Designing a minibinder against IalB

A tryptophan on a strand of invasion associated locus B (IalB) protein from Stappiaceae marks this binding site, which also includes tyrosines, a histidine and several arginines. The binder has 73 residues and three helices. All structures and outcomes here are computed predictions, untested by experiment.

Target sequence: MRTALFSFFYLTLATSFPAIAADYGKWHTDTAHGYERYWTESSSGARFTIWCPPNHAVRNTLIGVRIKGRRPDPGSTVLVELDHKLIKFRAGNDGYIYNDCPACSDNMTYFWHRLRSSVKFAVQLEDRRYSGFSLNGVREAMAGSVCSSQMAQNMR

Starting binder: NLEKAKLKLIVLVDELKEQGTFNPEEPESALEEFREEIEKYSSSGELSAEEKKIYEEKYKEMAEYLDEVISSQ

Binder helix 1 lies across target Y35, W51, L62 and Y96. Its lysines meet target D94 and D100, and its acidic residues meet target R37, R47 and R71. Helix 2 also reaches target R71, while helix 3 rests against target H33. Each trial edits the working design, the best binder so far, initially the starting sequence.

1. E3P/L12E/E57D comes out far behind in the prediction. On helix 1, E12 gains a salt bridge to target R71, but P3 gives up the hydrogen bond to target Y35. Position 57 has no steady contact in either form. The lost bond or the new charge against target Y96 may be responsible.

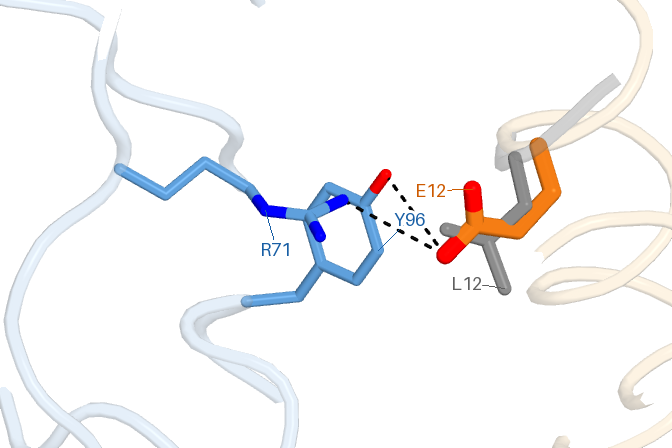
L12E beside target R71 and Y96, with the old side chain gray, the new one orange and target residues blue. Here and below, any dashes link polar atoms that lie close in one sampled model; the text goes by what most predictions agree on, which may be fewer bonds.

2. I10V/V11A/Y65F is predicted to be harmless, without displacing the working design. V10 keeps the isoleucine's partners, target H33, Y35 and W51. A11 loses touch with target W51, but its backbone hydrogen-bonds to target Y96, and binder L7 now reaches the tryptophan, perhaps compensating. F65 still meets target H33 without a hydroxyl.

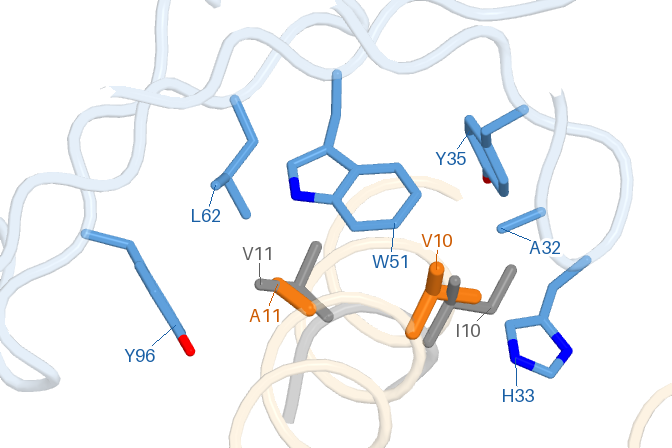
I10V/V11A among target H33, Y35, W51, L62 and Y96.

3. With E15W/Q19W/M62N, predicted binding is much weaker. The binder cannot be placed reliably, so its new contacts are unknown. The edits remove an acid that engages target R71 and Y96, enlarge a loop residue beside target R66, and put a short polar side chain where methionine covers target H33.

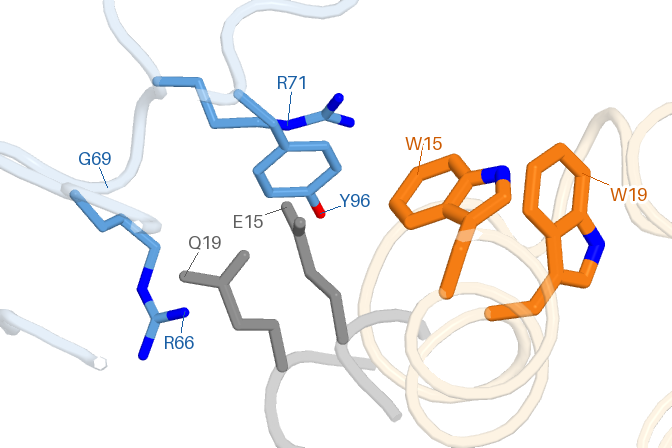
E15W/Q19W overlaid on the working design's pose, near target R66, G69, R71 and Y96.

4. Predicted affinity falls sharply with V11L/D14S/Y65H. L11 still touches target W51, L62 and Y96, and H65 hydrogen-bonds to target H33. However, S14 loses the salt bridge to target R37, and binder E15 loses its bridge to target R71. The larger leucine may shift helix 1, though its effect is not isolated.

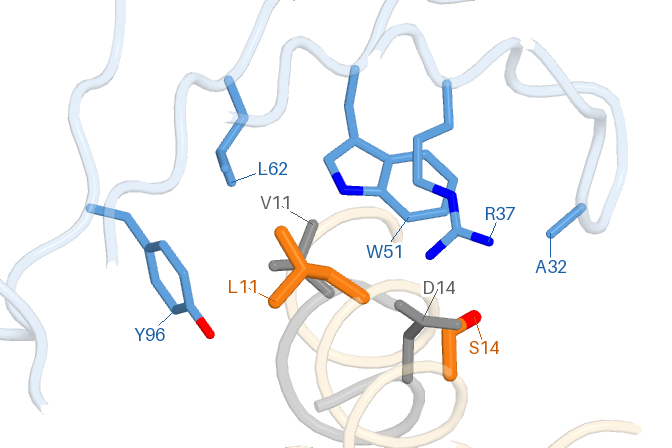
V11L/D14S with target R37, W51, L62 and Y96.

5. E3R/K8N/E15R is predicted to be very harmful, and no dependable pose emerges. The original helix 1 residues bond to target Y35, D94 and R71, respectively. Reversing the charge at position 15 plausibly turns attraction to the target's arginines into repulsion.

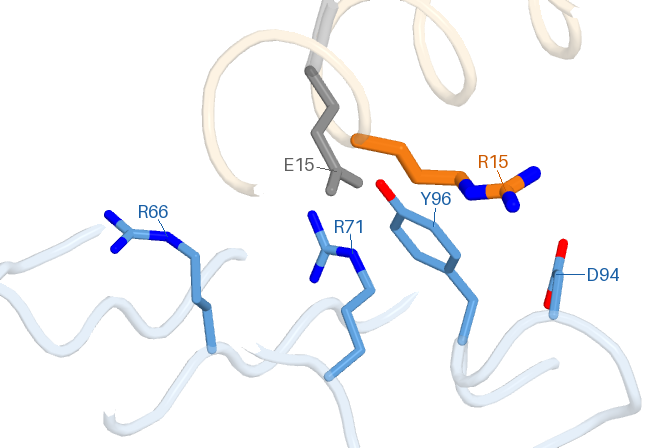
E15R near target R66, R71, D94 and Y96.

6. I10V/Q19G/K58A leaves predicted binding about level and is not kept. V10 again preserves the isoleucine's contacts. G19 lets go of target R66, and A58 drops the hydrogen bond to the backbone of target H33, suggesting that neither interaction is essential.

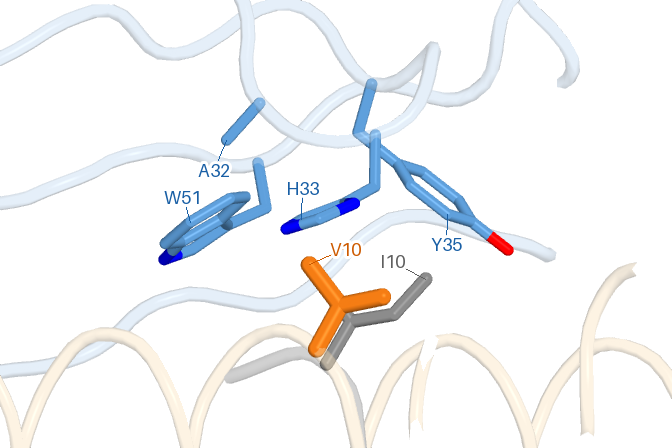
I10V against target A32, H33, Y35 and W51.

7. The prediction puts K4F/K6E/E26Q far behind. F4 spreads over target N60, T61, Y98 and D100, but cannot form the lysine's salt bridge with that aspartate. E6 adds a hydrogen bond to target Y35, while Q26 on helix 2 reduces the bridge with target R71 to a hydrogen bond. The added contacts seem a poor exchange for charge pairing.

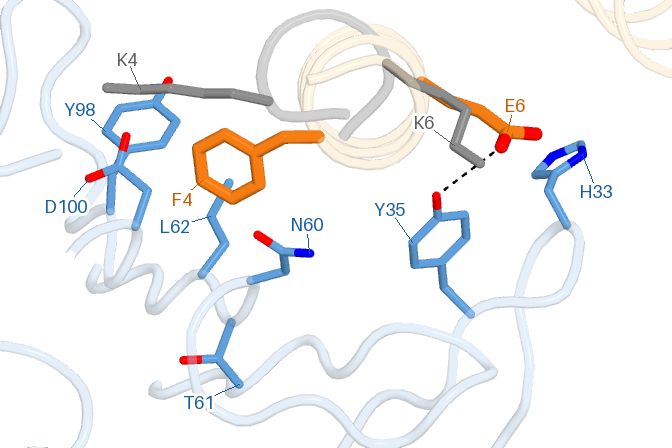
K4F/K6E with target Y35, N60, T61, Y98 and D100.

8. D14N/G20E/P24T comes out ahead in the prediction and becomes the working design. In the loop after helix 1, E20 forms a salt bridge with target R47, where glycine has no steady contact. N14 stays against target W51 but loses the bridge to target R37, and position 24 remains off the interface. The new charge pair is a plausible source of the gain, but the edits are not tested separately.

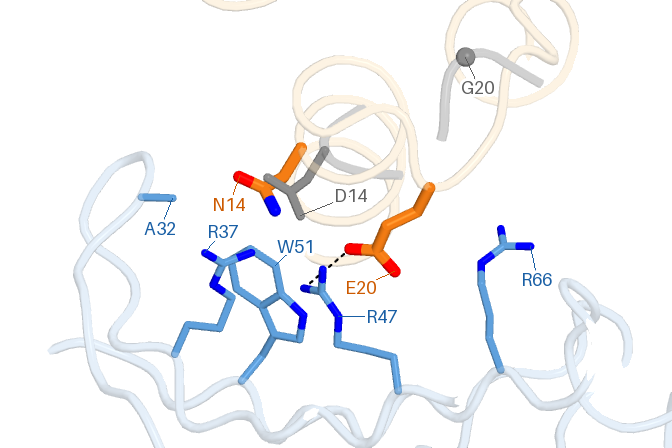
D14N/G20E with target R37, R47, W51 and R66.

9. Predicted affinity rises with L7V/V11A/Q73L, and all three edits carry forward. V7 keeps target Y35 and L62 while releasing T61, and A11 retains target W51, L62 and Y96. Terminal L73 makes no lasting contact. Binder E3, K8 and E20 newly touch target N60, Y98 and R66, respectively, so smaller side chains may let helix 1 settle better.

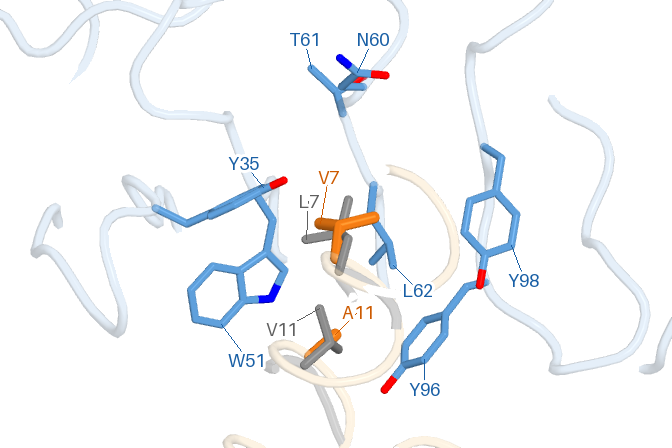
L7V/V11A facing target Y35, W51, T61, L62 and Y96.

10. E3P/V13L/M62R makes predicted binding much weaker and leaves the pose uncertain. Proline removes the side chain that meets target Y35 and N60, and arginine brings a charge where methionine lies against target H33. V13 has no regular target partner, so any effect of that edit may be indirect.

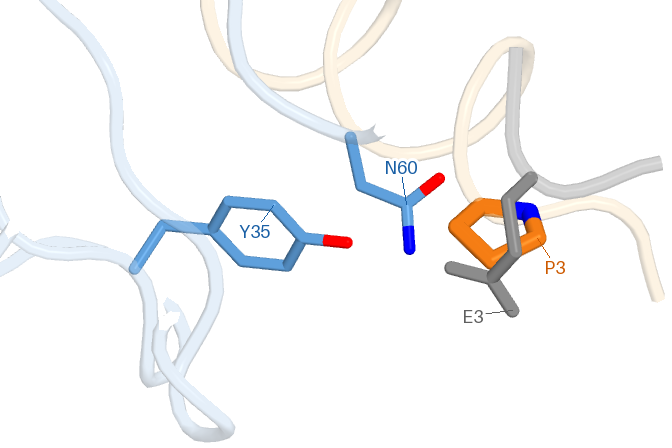
E3P beside target Y35 and N60.

11. A11S/E20S/E26Q lands far behind in the prediction. S11 hydrogen-bonds to target W51 and Y96 but leaves L62, and binder E15 loses its hold on target Y96. S20 abandons target R47 and R66, while Q26 again forfeits the salt bridge to target R71. The new hydrogen bonds apparently cannot offset these losses.

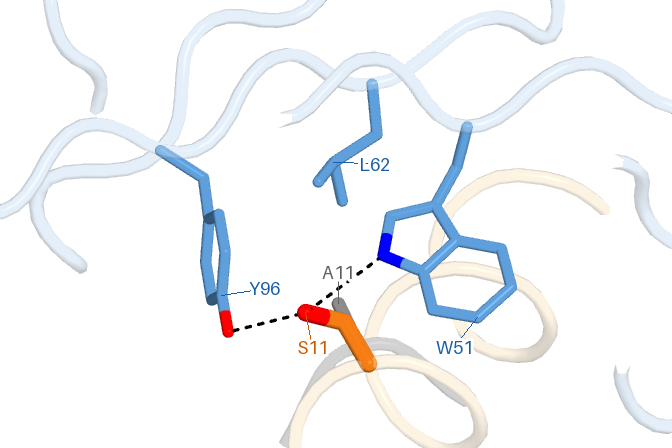
A11S among target W51, L62 and Y96.

12. For L12E/M62R/Y65F, predicted affinity falls steeply, with no trustworthy placement. Charged residues replace the nonpolar L12 and M62, which lie against target Y96 and H33. Because Y65F is tolerated in trial 2, the two new charges are the likelier cause.

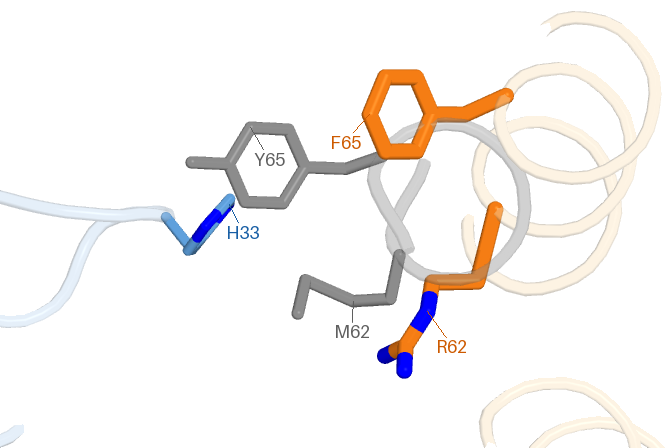
Y65F/M62R overlaid on the working design's pose, around target H33.

13. E3P/K58A/M62R is predicted to be strongly harmful, and the pose is again unresolved. K58 and M62 on helix 3 both engage target H33 in the working design. K58A is tolerated in trial 6, which points toward E3P, M62R or both, the pair shared with trial 10.

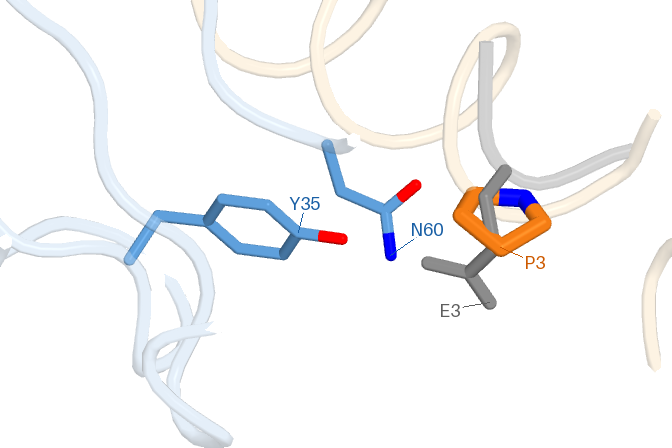
E3P with target Y35 and N60.

14. K8Y/K58H/Y65S comes out roughly even in the prediction, so the working design stands. Y8 trades the salt bridge with target D94 for packing against target D94 and Y96. H58 loses the backbone bond to target H33, while S65 hydrogen-bonds to that histidine. These positions look adaptable, although gains and losses could be cancelling.

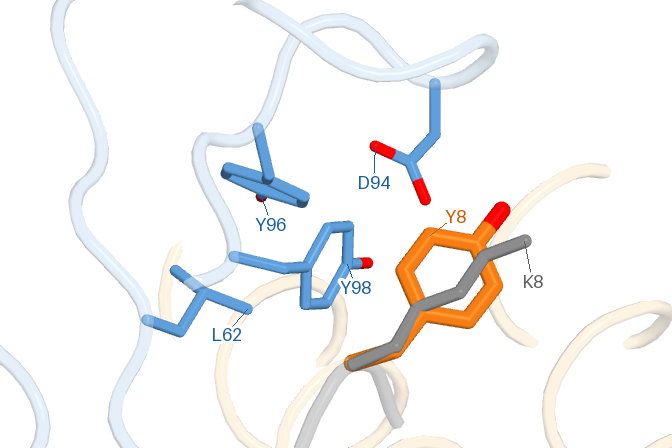
K8Y near target L62, D94, Y96 and Y98.

15. Predicted binding is far weaker for K8I/E15Y/M62T, whose position on the target is unclear. Tyrosine cannot reproduce the salt bridges that E15 now makes with target R66 and R71, and threonine has less reach than methionine toward target H33. I8 cannot pair with target D94 either, but trial 14 suggests that this bridge can be spared.

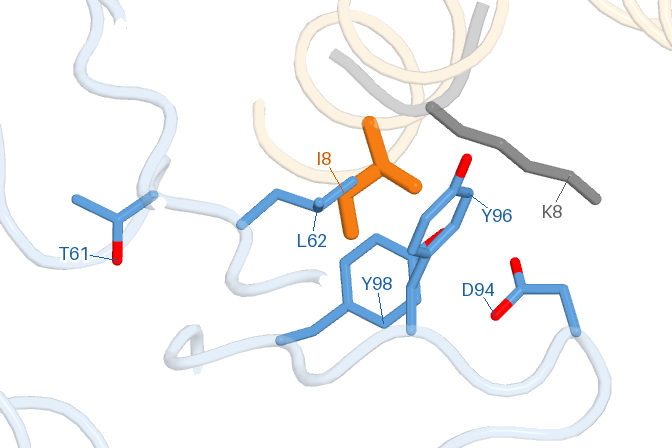
K8I overlaid on the working design's pose, near target D94, Y96 and Y98.

16. K6H/E26D/E61D comes out behind in the prediction, though less drastically. H6 only grazes target Y35, where the lysine makes steady contact, while D61 keeps the hydrogen bond to target H33. D26 scarcely reaches target R71, and binder E20 loses its bridge to target R47. Position 26 may need glutamate's length as well as its charge.

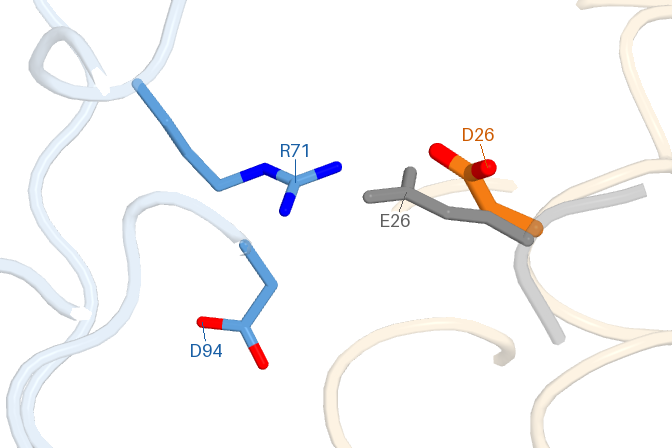
E26D near target R71 and D94.

17. With K6R/L12K/E15Q, predicted affinity falls a long way, and no reliable pose is found. R6 alters the side chain beside target Y35, K12 puts a charge by target Y96, and Q15 neutralizes the partner of target R66 and R71. A more positive helix 1 probably suits this arginine-rich patch poorly.

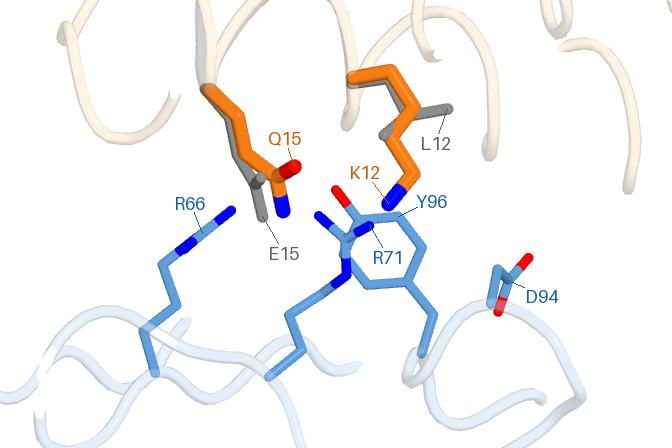
E15Q/L12K overlaid on the working design's pose, near target R66, R71, D94 and Y96.

The best design overall comes from trial 9. It carries L7V/V11A/D14N/G20E/P24T/Q73L, has stronger predicted binding than the start, and is modelled with a confident interface.

Final binder: NLEKAKVKLIALVNELKEQETFNTEEPESALEEFREEIEKYSSSGELSAEEKKIYEEKYKEMAEYLDEVISSL

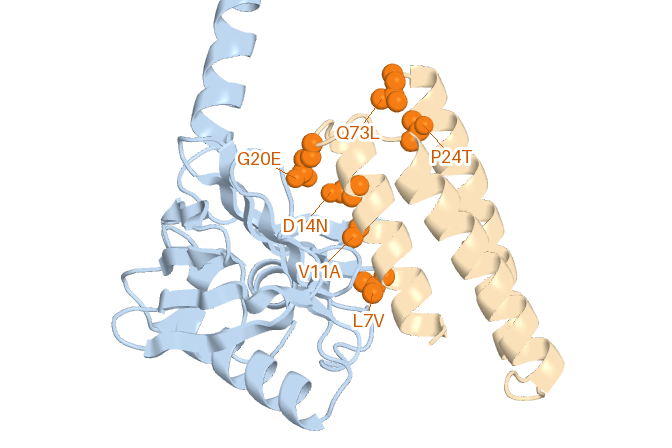
The final complex, with the target pale blue, the binder pale orange and side chains that differ from the start as orange spheres.

The predictions favor a compact nonpolar face on helix 1 against target Y35, W51, L62 and Y96: valine at binder position 7, isoleucine or valine at 10, alanine at 11 and leucine at 12. Variants with leucine or serine at 11, or a charge at 12, fare badly.

They also favor glutamates facing the target's arginines: binder E15 toward R66 and R71, E20 toward R47, and E26 toward R71. Binder E18 pairs with target R37 and R47 but is never varied. Position 14 can be neutral, with asparagine hydrogen-bonding to target R37 in the final model. Elsewhere, the favored design keeps E3 and K6 by target Y35, K4 by target D100, and M62 against target H33. Binder positions 8, 19, 58 and 65 each accept at least one substitution.

The predictions argue most strongly against replacing binder E15 or M62, since every variant that changes either lacks a reliable pose. They also discourage proline at 3 and a neutral or shorter side chain at 26. Because every trial combines edits, these preferences for individual positions remain inferences.